# Fitting a helical minibinder to a bacterial cytochrome c

The target is a bacterial cytochrome c: MARNRFKFAQVLAVALVAGSAAYFGAGYLAGQSSGPEPLDLDEQLVARGAELYTASCATCHGVNLQGVENWKKPNEDGTFNPPPQDNSGHTWHHGDPTLLDIITNGGISDDSLMPAFGDKLTDEDMAAILEFFRSYWGPTEQQFQREATIREQGAQSP

The starting binder has 64 residues in three helices: SEEEAEEYFERQMSPLIEEMLALIKAFFEEGGFTEEEKERYQFLLKQLVALLPAAPDIPYYFQI

A model of the two together, with the target as the first chain:
């Protein structure tokens, strides 16, 4: 049941993307928007997040949030290199609940080298780190992630 | 699990698809997009495109 819905959504998504390009044209869709508004970030929280990131994350994810090369493919032993946390990665595809869960509990699978930080960082610390991540993203990534958060929070609500 | 990840991913895509389809219906009924509708459609399309490459390789998608 769930796999059929997923495949159906994929087929519809491909059809919408292809149909949009064919009917509206790339120039119509790509070339005229000023883009979304940037988020109004909490500067104090960004600064706290920078300190926490440097202390806890930068050793693996890089001092400039750049990650490690070849992060998209598994190593020979099946593990994955730390991905970028800036807009070149895919961290901003996930809402806050998912990101907090991964930081708290560590990577989801046996092939992940991401440790759990739930014993070391408070929820407030993790929120600061996320605000720091957002300071490295453009407005598109910021708004994408905000909408992903809203969708995740809506899925958890009765 | 991979099934849980697929459910998560479907839940992210489905609201995007639904809103895009509603905008497309309005486009043909109204004879075009307003500027606001066009910007919204473009942003939804960007979100959907970003999600598509992750779908074939779901385990990699959750590596943070």
């Amino acid at each position: 049941m769930a796999r059929n819905r997923f495949k159906f959504a994929q087929v519809l998504a491909v059809a919408l993307v292809a149909g949009s390009a064919a009917y509206f044209g790339a120039g119509y869709l790509a070339g005229q928007s000023s883009g979304p508004e940037p988020l109004d970030l909490d500067e104090q929280l960004v600064a706290r997040g920078a300190e926490l990131y440097t202390a806890s994350c930068a050793t693996c994810h890089g001092v400039n949030l750049q990650g490690v090369e070849n992060w998209k493919k598994p190593n020979e032993d099946g593990t994955f290199n730390p991905p970028p946390q800036d807009n070149s990665g895919h961290t901003w595809h996930h809402g806050d609940p998912t990101l907090l869960d991964i930081i708290t509990n560590g990577g989801i699978s046996d092939d992940s080298l991401m440790p759990a930080f739930g014993d070391k960082l408070t929820d407030e610390d993790m929120a600061a780190i996320l605000e720091f991540f957002r300071s490295y993203w453009g407005p598109t990534e910021q708004q994408f992630q905000r909408e992903a958060t809203i969708r995740e929070q809506g899925a958890q609500s009765p | 699990s991979e099934e849980e990840a697929e459910e998560y991913f479907e839940r992210q895509m489905s609201p995007l698809i639904e809103e895009m389809l509603a905008l497309i219906k309005a486009f043909f009924e109204e004879g075009g997009f307003t500027e606001e509708e066009k910007e919204r459609y473009q942003f939804l399309l960007k979100q959907l495109v970003a999600l598509l490459p992750a779908a074939p390789d779901i385990p990699y998608y959750f590596q943070i």

The site has three parts. Binder helices 1 and 2 lie along the target's largely hydrophobic N-terminal stretch, including Phe6, Leu16, Val17 and Tyr28. They also meet the target's C-terminal helix, which presents Phe144, Glu147, Arg151 and Glu152. Binder helix 3 and the tail reach a central patch around target Phe80, His90 and His94.

All structures and binding outcomes here are computed predictions, not measurements. Each mutant is built from and compared with the parent, meaning the best design so far.

## Along the target's C-terminal helix

Q12D replaces binder Gln12, which sits in helix 1 against target Ala148 and hydrogen bonds to target Arg151. The model says Q12D weakens the interface. No reliable bound arrangement emerges, so the reason is conjecture: aspartate may complement arginine in charge, but it is shorter than glutamine and its side chain cannot donate a hydrogen bond.

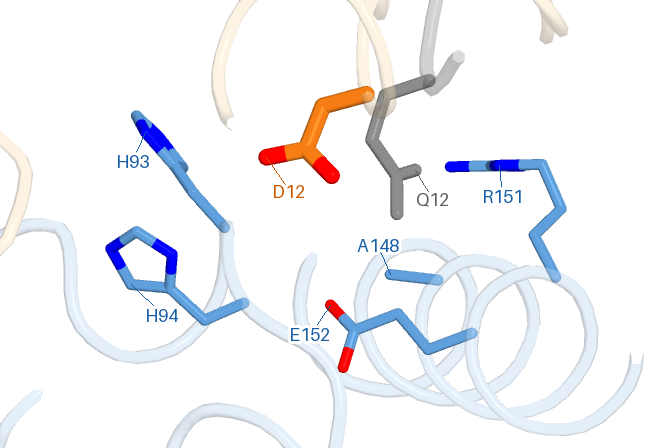
Q12D is shown with the old side chain in gray, the new one in orange, and target residues including Ala148, Arg151 and Glu152 in blue. Each close-up shows one of several predicted models, with close polar atoms joined by dashes; the text counts only contacts that most of the models share.

K46F changes binder Lys46, a helix 2 residue with no lasting contact with the target. The prediction is that it renders the binder more potent. Phe46 rests against target Trp92, Thr140 and Phe144, probably burying nonpolar surface that a flexible, charged lysine leaves unused. This mutant becomes the parent.

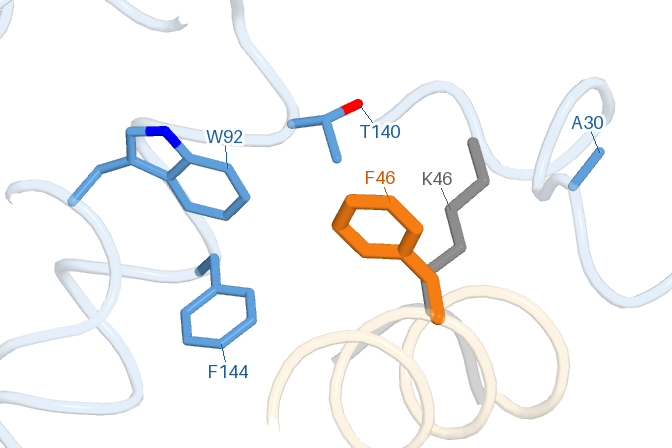
K46F is shown with target Trp92, Thr140 and Phe144.

The next mutant combines Y8H, Q42T and F46D. Binder Tyr8 hydrogen bonds to target Glu152, binder Gln42 leans on target Tyr28, and binder Phe46 fills the patch just described. Carrying all three, the binder is expected to attach less firmly, and the model cannot place it with confidence. A carboxylate among aromatic rings is a plausible cause, although the three effects cannot be separated.

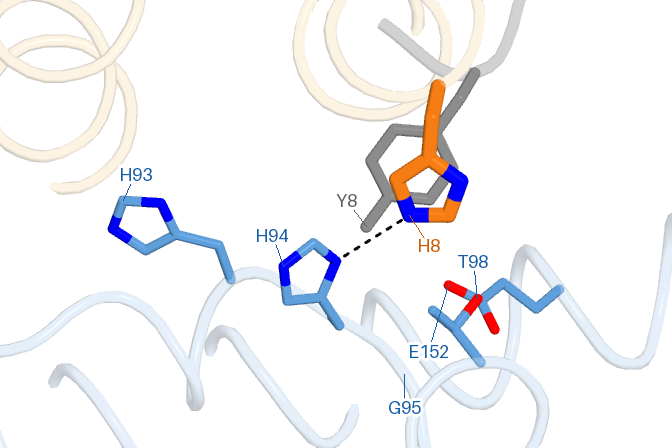
Y8H is shown with target His94, Thr98 and Glu152.

E7Q and Q12N both alter helix 1, where Glu7 touches target Ala2 and Gln12 hydrogen bonds to target Ala148 and Arg151. This variant is computed to be the weaker binder. Gln7 finds no steady partner, and Asn12 keeps only a bond to target Arg151. That arginine also loses its contacts with binder Leu16 and Gln47, suggesting a disturbed polar network, though either substitution could contribute.

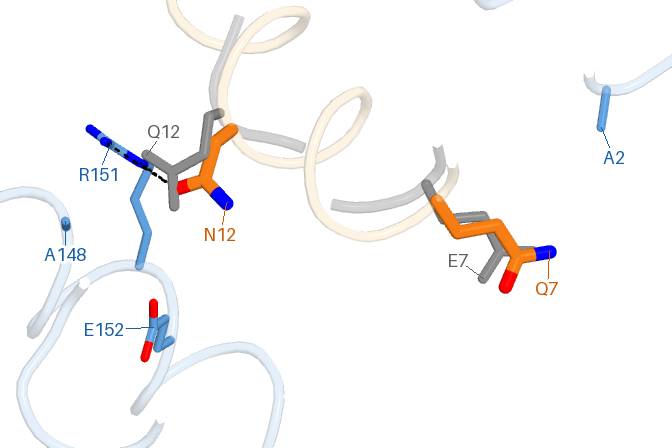
Q12N and E7Q are shown with target Ala2, Ala148, Arg151 and Glu152.

## The central patch and the surroundings of target Arg151

F62Y adds a hydroxyl to binder Phe62, which projects from helix 3 onto target His94, Thr98 and Ile108. The mutant is predicted to bind about as effectively as the parent. Tyr62 keeps the histidine and isoleucine contacts but loses the threonine, while its binder neighbours gain contacts with target His90 and Pro83. These shifts may cancel, and the parent is retained.

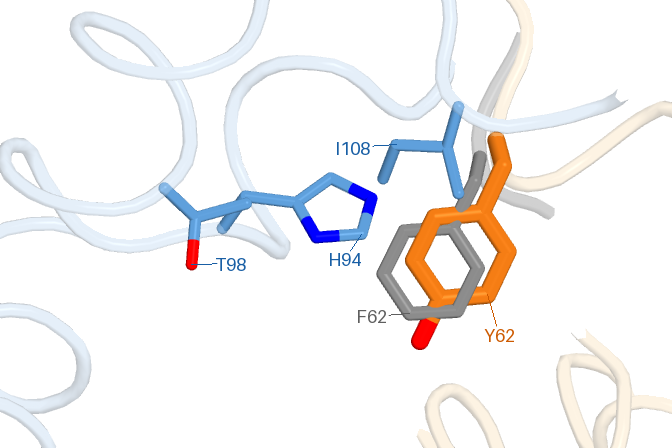
F62Y is shown with target His94, Thr98 and Ile108.

R11L replaces binder Arg11 in helix 1, which only grazes target Arg151. In the model, the interface stays about as strong. Leu11 lies against target Arg151 and Glu152, but binder Phe62 loses touch with target Thr98, perhaps offsetting the gain. The parent is unchanged.

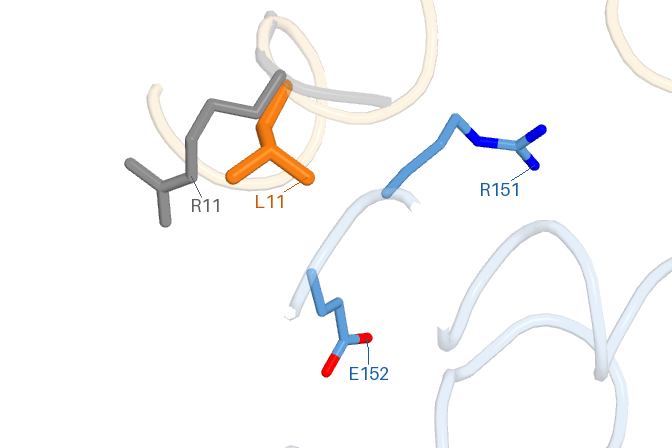
R11L is shown with target Arg151 and Glu152.

Q12F and P15D change two helix 1 partners of target Arg151: the hydrogen-bonding Gln12, and Pro15, which rests against it. Together they are predicted to make the binder less potent, and no dependable complex is obtained. A phenyl ring cannot reproduce the amide's hydrogen bonds, which may matter, but the aspartate could also be responsible.

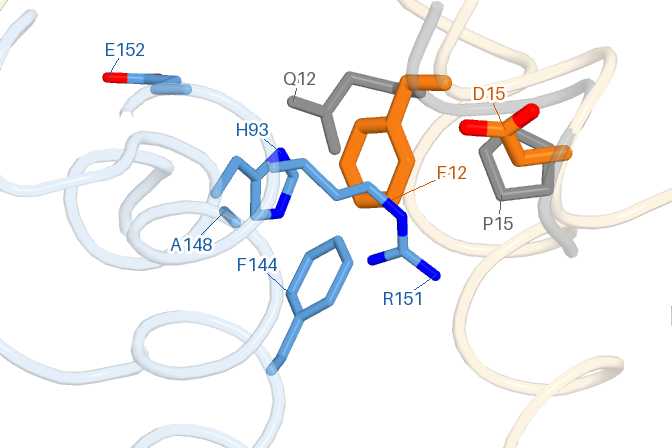
Q12F and P15D are shown with target Ala148, Arg151 and Glu152.

## The contact faces of binder helix 2

Q47M replaces binder Gln47, which lies on target Phe144 and hydrogen bonds to target Glu147 and Arg151. With methionine here, the binder is expected to hold less firmly. Met47 still touches target Phe144 and Glu147 but makes neither bond, and binder Gln12 loses its hold on target Ala148. An amide both donates and accepts hydrogen bonds, which probably suits these oppositely charged partners in a way that similar bulk cannot.

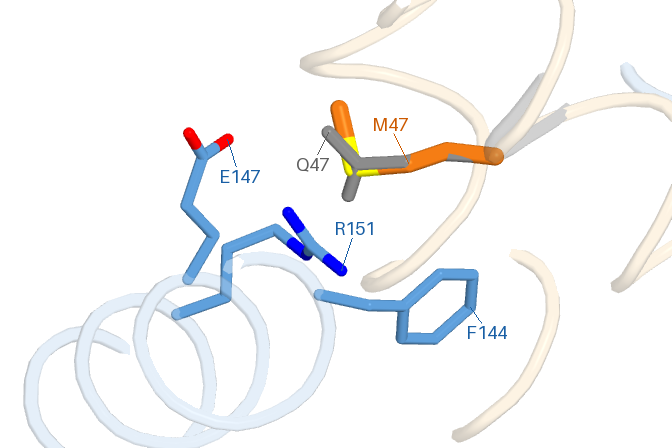
Q47M is shown with target Phe144, Glu147 and Arg151.

L45P changes binder Leu45, which nestles among target Val17, Ser20, Tyr28 and Leu29. The resulting variant is by far the weaker binder in the prediction, with no convincing bound arrangement. Proline lacks the backbone NH that a helix relies on, so it likely distorts helix 2 as well as removing leucine's packing.

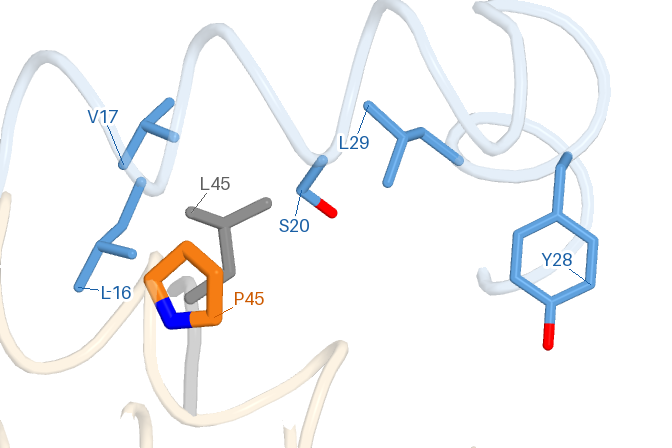
L45P is shown with target Val17, Ser20, Tyr28 and Leu29.

A50I enlarges binder Ala50, whose methyl group touches target Phe144. This mutant is modelled as a stronger binder than the parent. Ile50 keeps that contact and also reaches target His93, apparently filling space that alanine leaves open. A50I joins K46F in the parent.

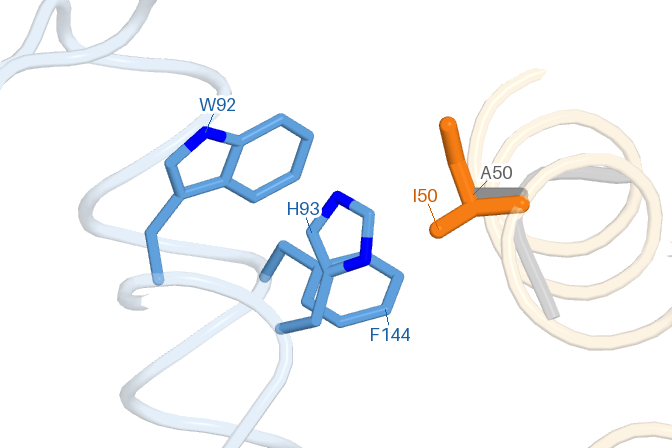
A50I is shown with target Trp92, His93 and Phe144.

## Target Arg151 and the surfaces around it

Q12N is now paired with L45A. Binder Gln12 bonds to target Ala148 and Arg151, while binder Leu45 sits on the target's N-terminal stretch. The model says the pair weakens the interface. Asn12 still bonds to the arginine but loses the alanine, and Ala45 merely brushes target Leu29. Lost hydrophobic packing is a likely contributor, though this mutant does not isolate it.

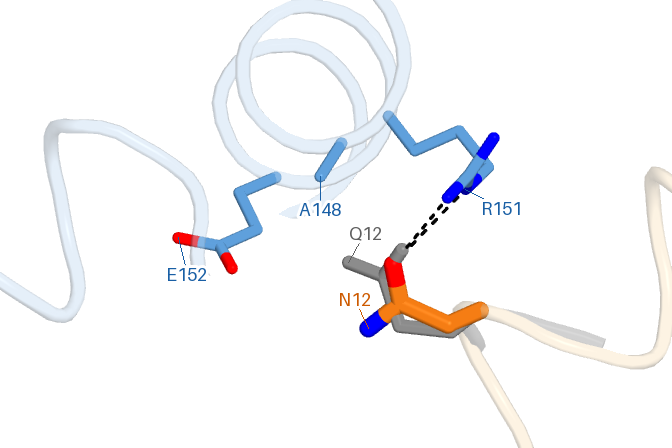
Q12N is shown with target Ala148, Arg151 and Glu152.

R11L and F62Y return together. In the parent, Arg11 skims target Arg151, and Phe62 touches target His94, Thr98 and Ile108. The combination is predicted to render the binder more potent. Leu11 contacts target Arg151, Glu152 and Ala155, while Tyr62 keeps only target Ile108. Farther away, binder Phe28, Leu48 and Pro56 gain contacts along the N-terminal stretch, and binder Leu45 and Ala55 give some up.

Each substitution alone is roughly neutral in the earlier parent, which lacks Ile50, so the gain may depend on their pairing or on that background. The contacts do not settle which. Both are carried forward.

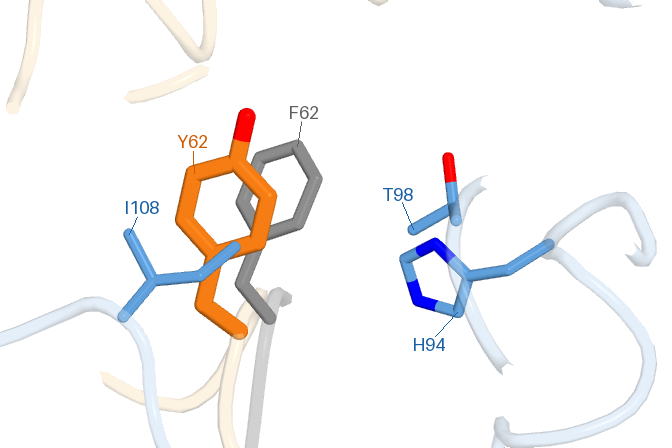
F62Y is shown with target His94, Thr98 and Ile108.

L51Y replaces binder Leu51, another helix 2 residue resting on target Phe144. Carrying it, the binder is expected to attach with about equal firmness. Tyr51 keeps that contact and adds a hydrogen bond to the backbone of target His93. The bond may only repay the cost of taking the hydroxyl out of water. The parent stays as it is.

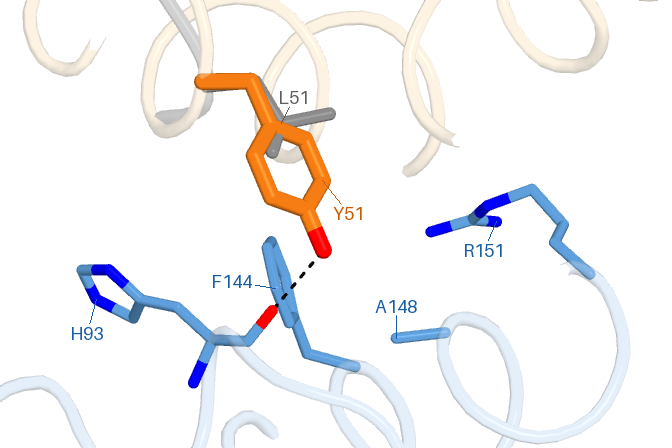
L51Y is shown with target His93, Phe144 and Arg151.

Q12N next accompanies P59K. Binder Gln12 now bonds to target Ala148, Arg151 and Glu152, and binder Pro59 in helix 3 touches target Phe80. This variant is computed to be weaker than the parent. Lys59 forms a salt bridge with target Asp111, but Asn12 engages only target Arg151, which loses its packing with binder Leu11 and Leu16. The salt bridge seemingly cannot make up for these losses.

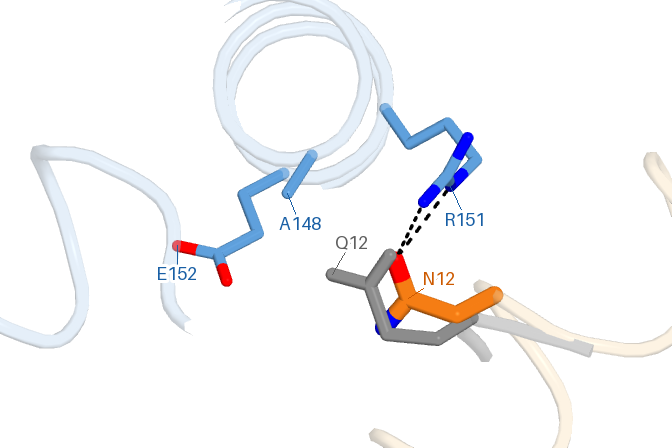
Q12N is shown with target Ala148, Arg151 and Glu152.

Another mutant unites Q12N, L51Y and P59K, replacing the same glutamine along with the leucine on target Phe144 and the proline on target Phe80. It is predicted to be a stronger binder, and it becomes the parent. Tyr51 now hydrogen bonds to target Arg151 rather than His93. Asn12 touches target Ala148 and bonds to both Arg151 and Glu152, while Lys59 scarcely reaches target Asp111.

Only L51Y separates this mutant from the preceding one, so a substitution that is neutral alone helps in this background. Tyr51 may hold the target arginine where the shorter amide can join a fuller network.

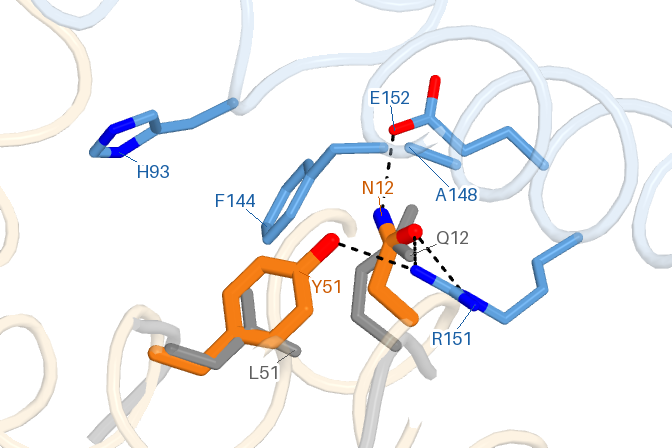
Q12N and L51Y are shown with target Phe144, Ala148, Arg151 and Glu152.

## The target's terminal helices and central aromatic patch

N12Y, L45T and A55R alter the binder's amide beside target Arg151, its leucine on the N-terminal stretch, and a helix 2 alanine touching target Gln10. The model says they greatly weaken the interface. Tyr12 engages only target Glu152, and Arg55 makes glancing contact with target Gln10. Thr45 gains a hydrogen bond to target Ser20 but loses target Leu29. The broken bonds to the arginine and the reduced nonpolar bulk may both contribute.

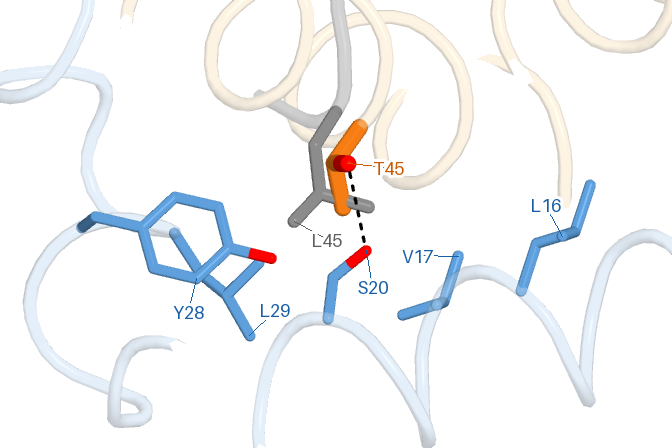
L45T is shown with target Val17, Ser20, Tyr28 and Leu29.

V49A trims binder Val49, which touches target Val17 and Leu29. It comes with Y60L, replacing the helix 3 tyrosine set among target Trp71, Lys72, Phe80 and His90. The pair is predicted to leave the binder less potent. Ala49 has no persistent contact, whereas Leu60 keeps the tyrosine's partners and adds a backbone hydrogen bond to target His90. Binder Asn12 also loses target Ala148 and Glu152. Smaller side chains probably fill these sites less well, but neither can be singled out.

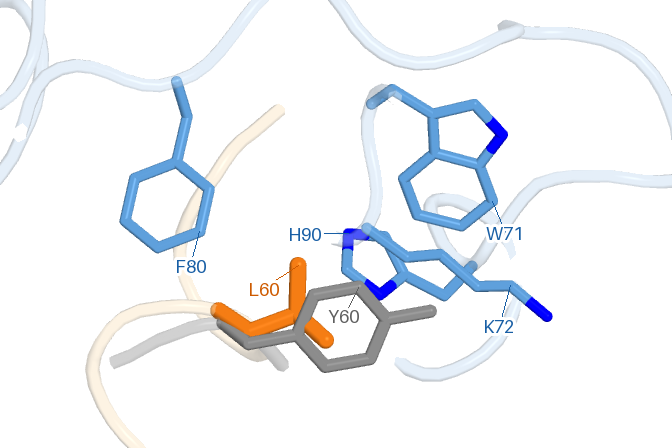
Y60L is shown with target Trp71, Lys72, Phe80 and His90.

Q47D revisits binder Gln47, still lying on target Phe144 and bridging Glu147 and Arg151. With aspartate here, the binder is expected to attach far less firmly, and its position on the target becomes uncertain. The short carboxylate probably repels the glutamate and, like methionine, cannot donate a hydrogen bond to it.

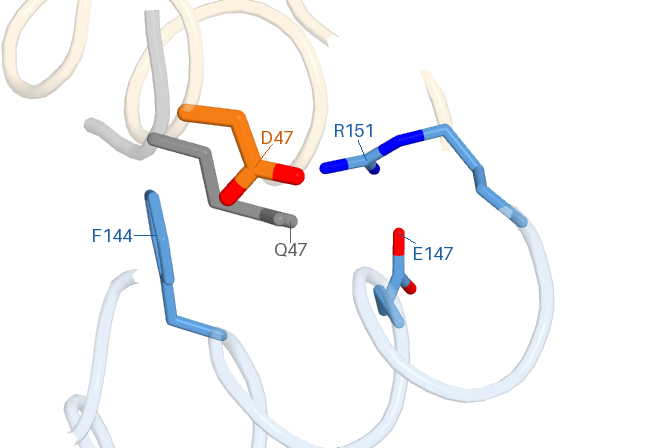
Q47D is shown with target Phe144, Glu147 and Arg151.

I58V and Y60D change helix 3, where Ile58 touches target Phe6 and Tyr60 occupies the aromatic patch. This variant is modelled as the weaker binder. Val58 makes no stable contact, and Asp60 retains only target Phe80. Both remove nonpolar surface, which likely explains the decline, although their shares are unknown.

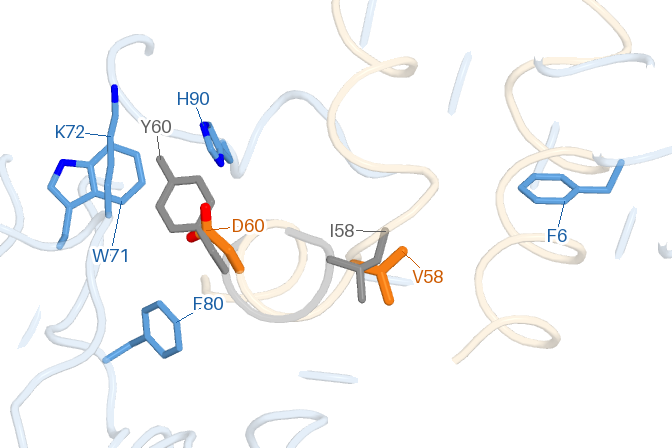
Y60D and I58V are shown with target Phe6, Trp71, Lys72, Phe80 and His90.

## The interface as a whole

The best design carries R11L, Q12N, K46F, A50I, L51Y, P59K and F62Y. It is predicted to bind far better than the starting design, and its interface is modelled with confidence.

Its sequence is: SEEEAEEYFELNMSPLIEEMLALIKAFFEEGGFTEEEKERYQFLLFQLVIYLPAAPDIKYYYQI

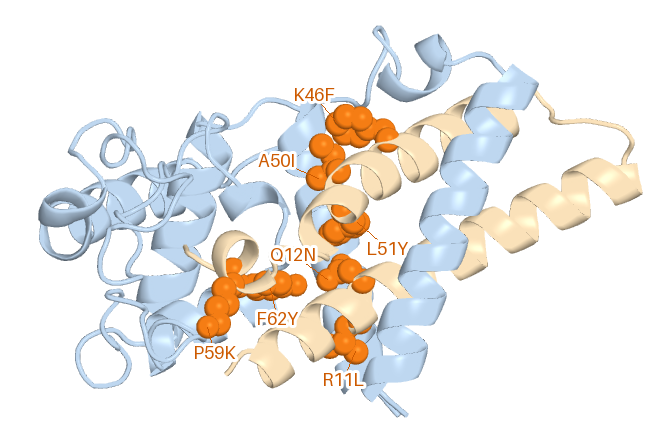
The final complex is shown with the target in pale blue, the binder in pale orange, and side chains that differ from the start as orange spheres.

The predictions favor a binder whose helix 2 offers substantial hydrophobic side chains to two target surfaces. Binder Phe46 and Ile50, each a gain on its own, cover the area around target Phe144. Binder Leu45 and Val49 meet the N-terminal stretch at target Val17 and Leu29. In helix 3, the favored design keeps Ile58 and an aromatic Tyr60, while position 62 accepts phenylalanine or tyrosine.

Around target Arg151, the predictions favor neutral hydrogen-bonding groups. Binder position 47 does best with glutamine, which links that arginine to target Glu147. Position 12 also prefers an amide: glutamine, or asparagine when Tyr51 and Lys59 accompany it. Nearby, binder Leu11 is favored in combination with Tyr62.

The predictions argue against proline at binder position 45, aspartate at 12 or 47, and methionine at 47. Less directly, because the evidence comes from combined substitutions, they discourage aromatic rings at 12, aspartate at 46 or 60, and smaller side chains at 45, 49 or 58. A new hydrogen bond or salt bridge does not by itself ensure stronger predicted binding, so each is best judged together with the contacts around it.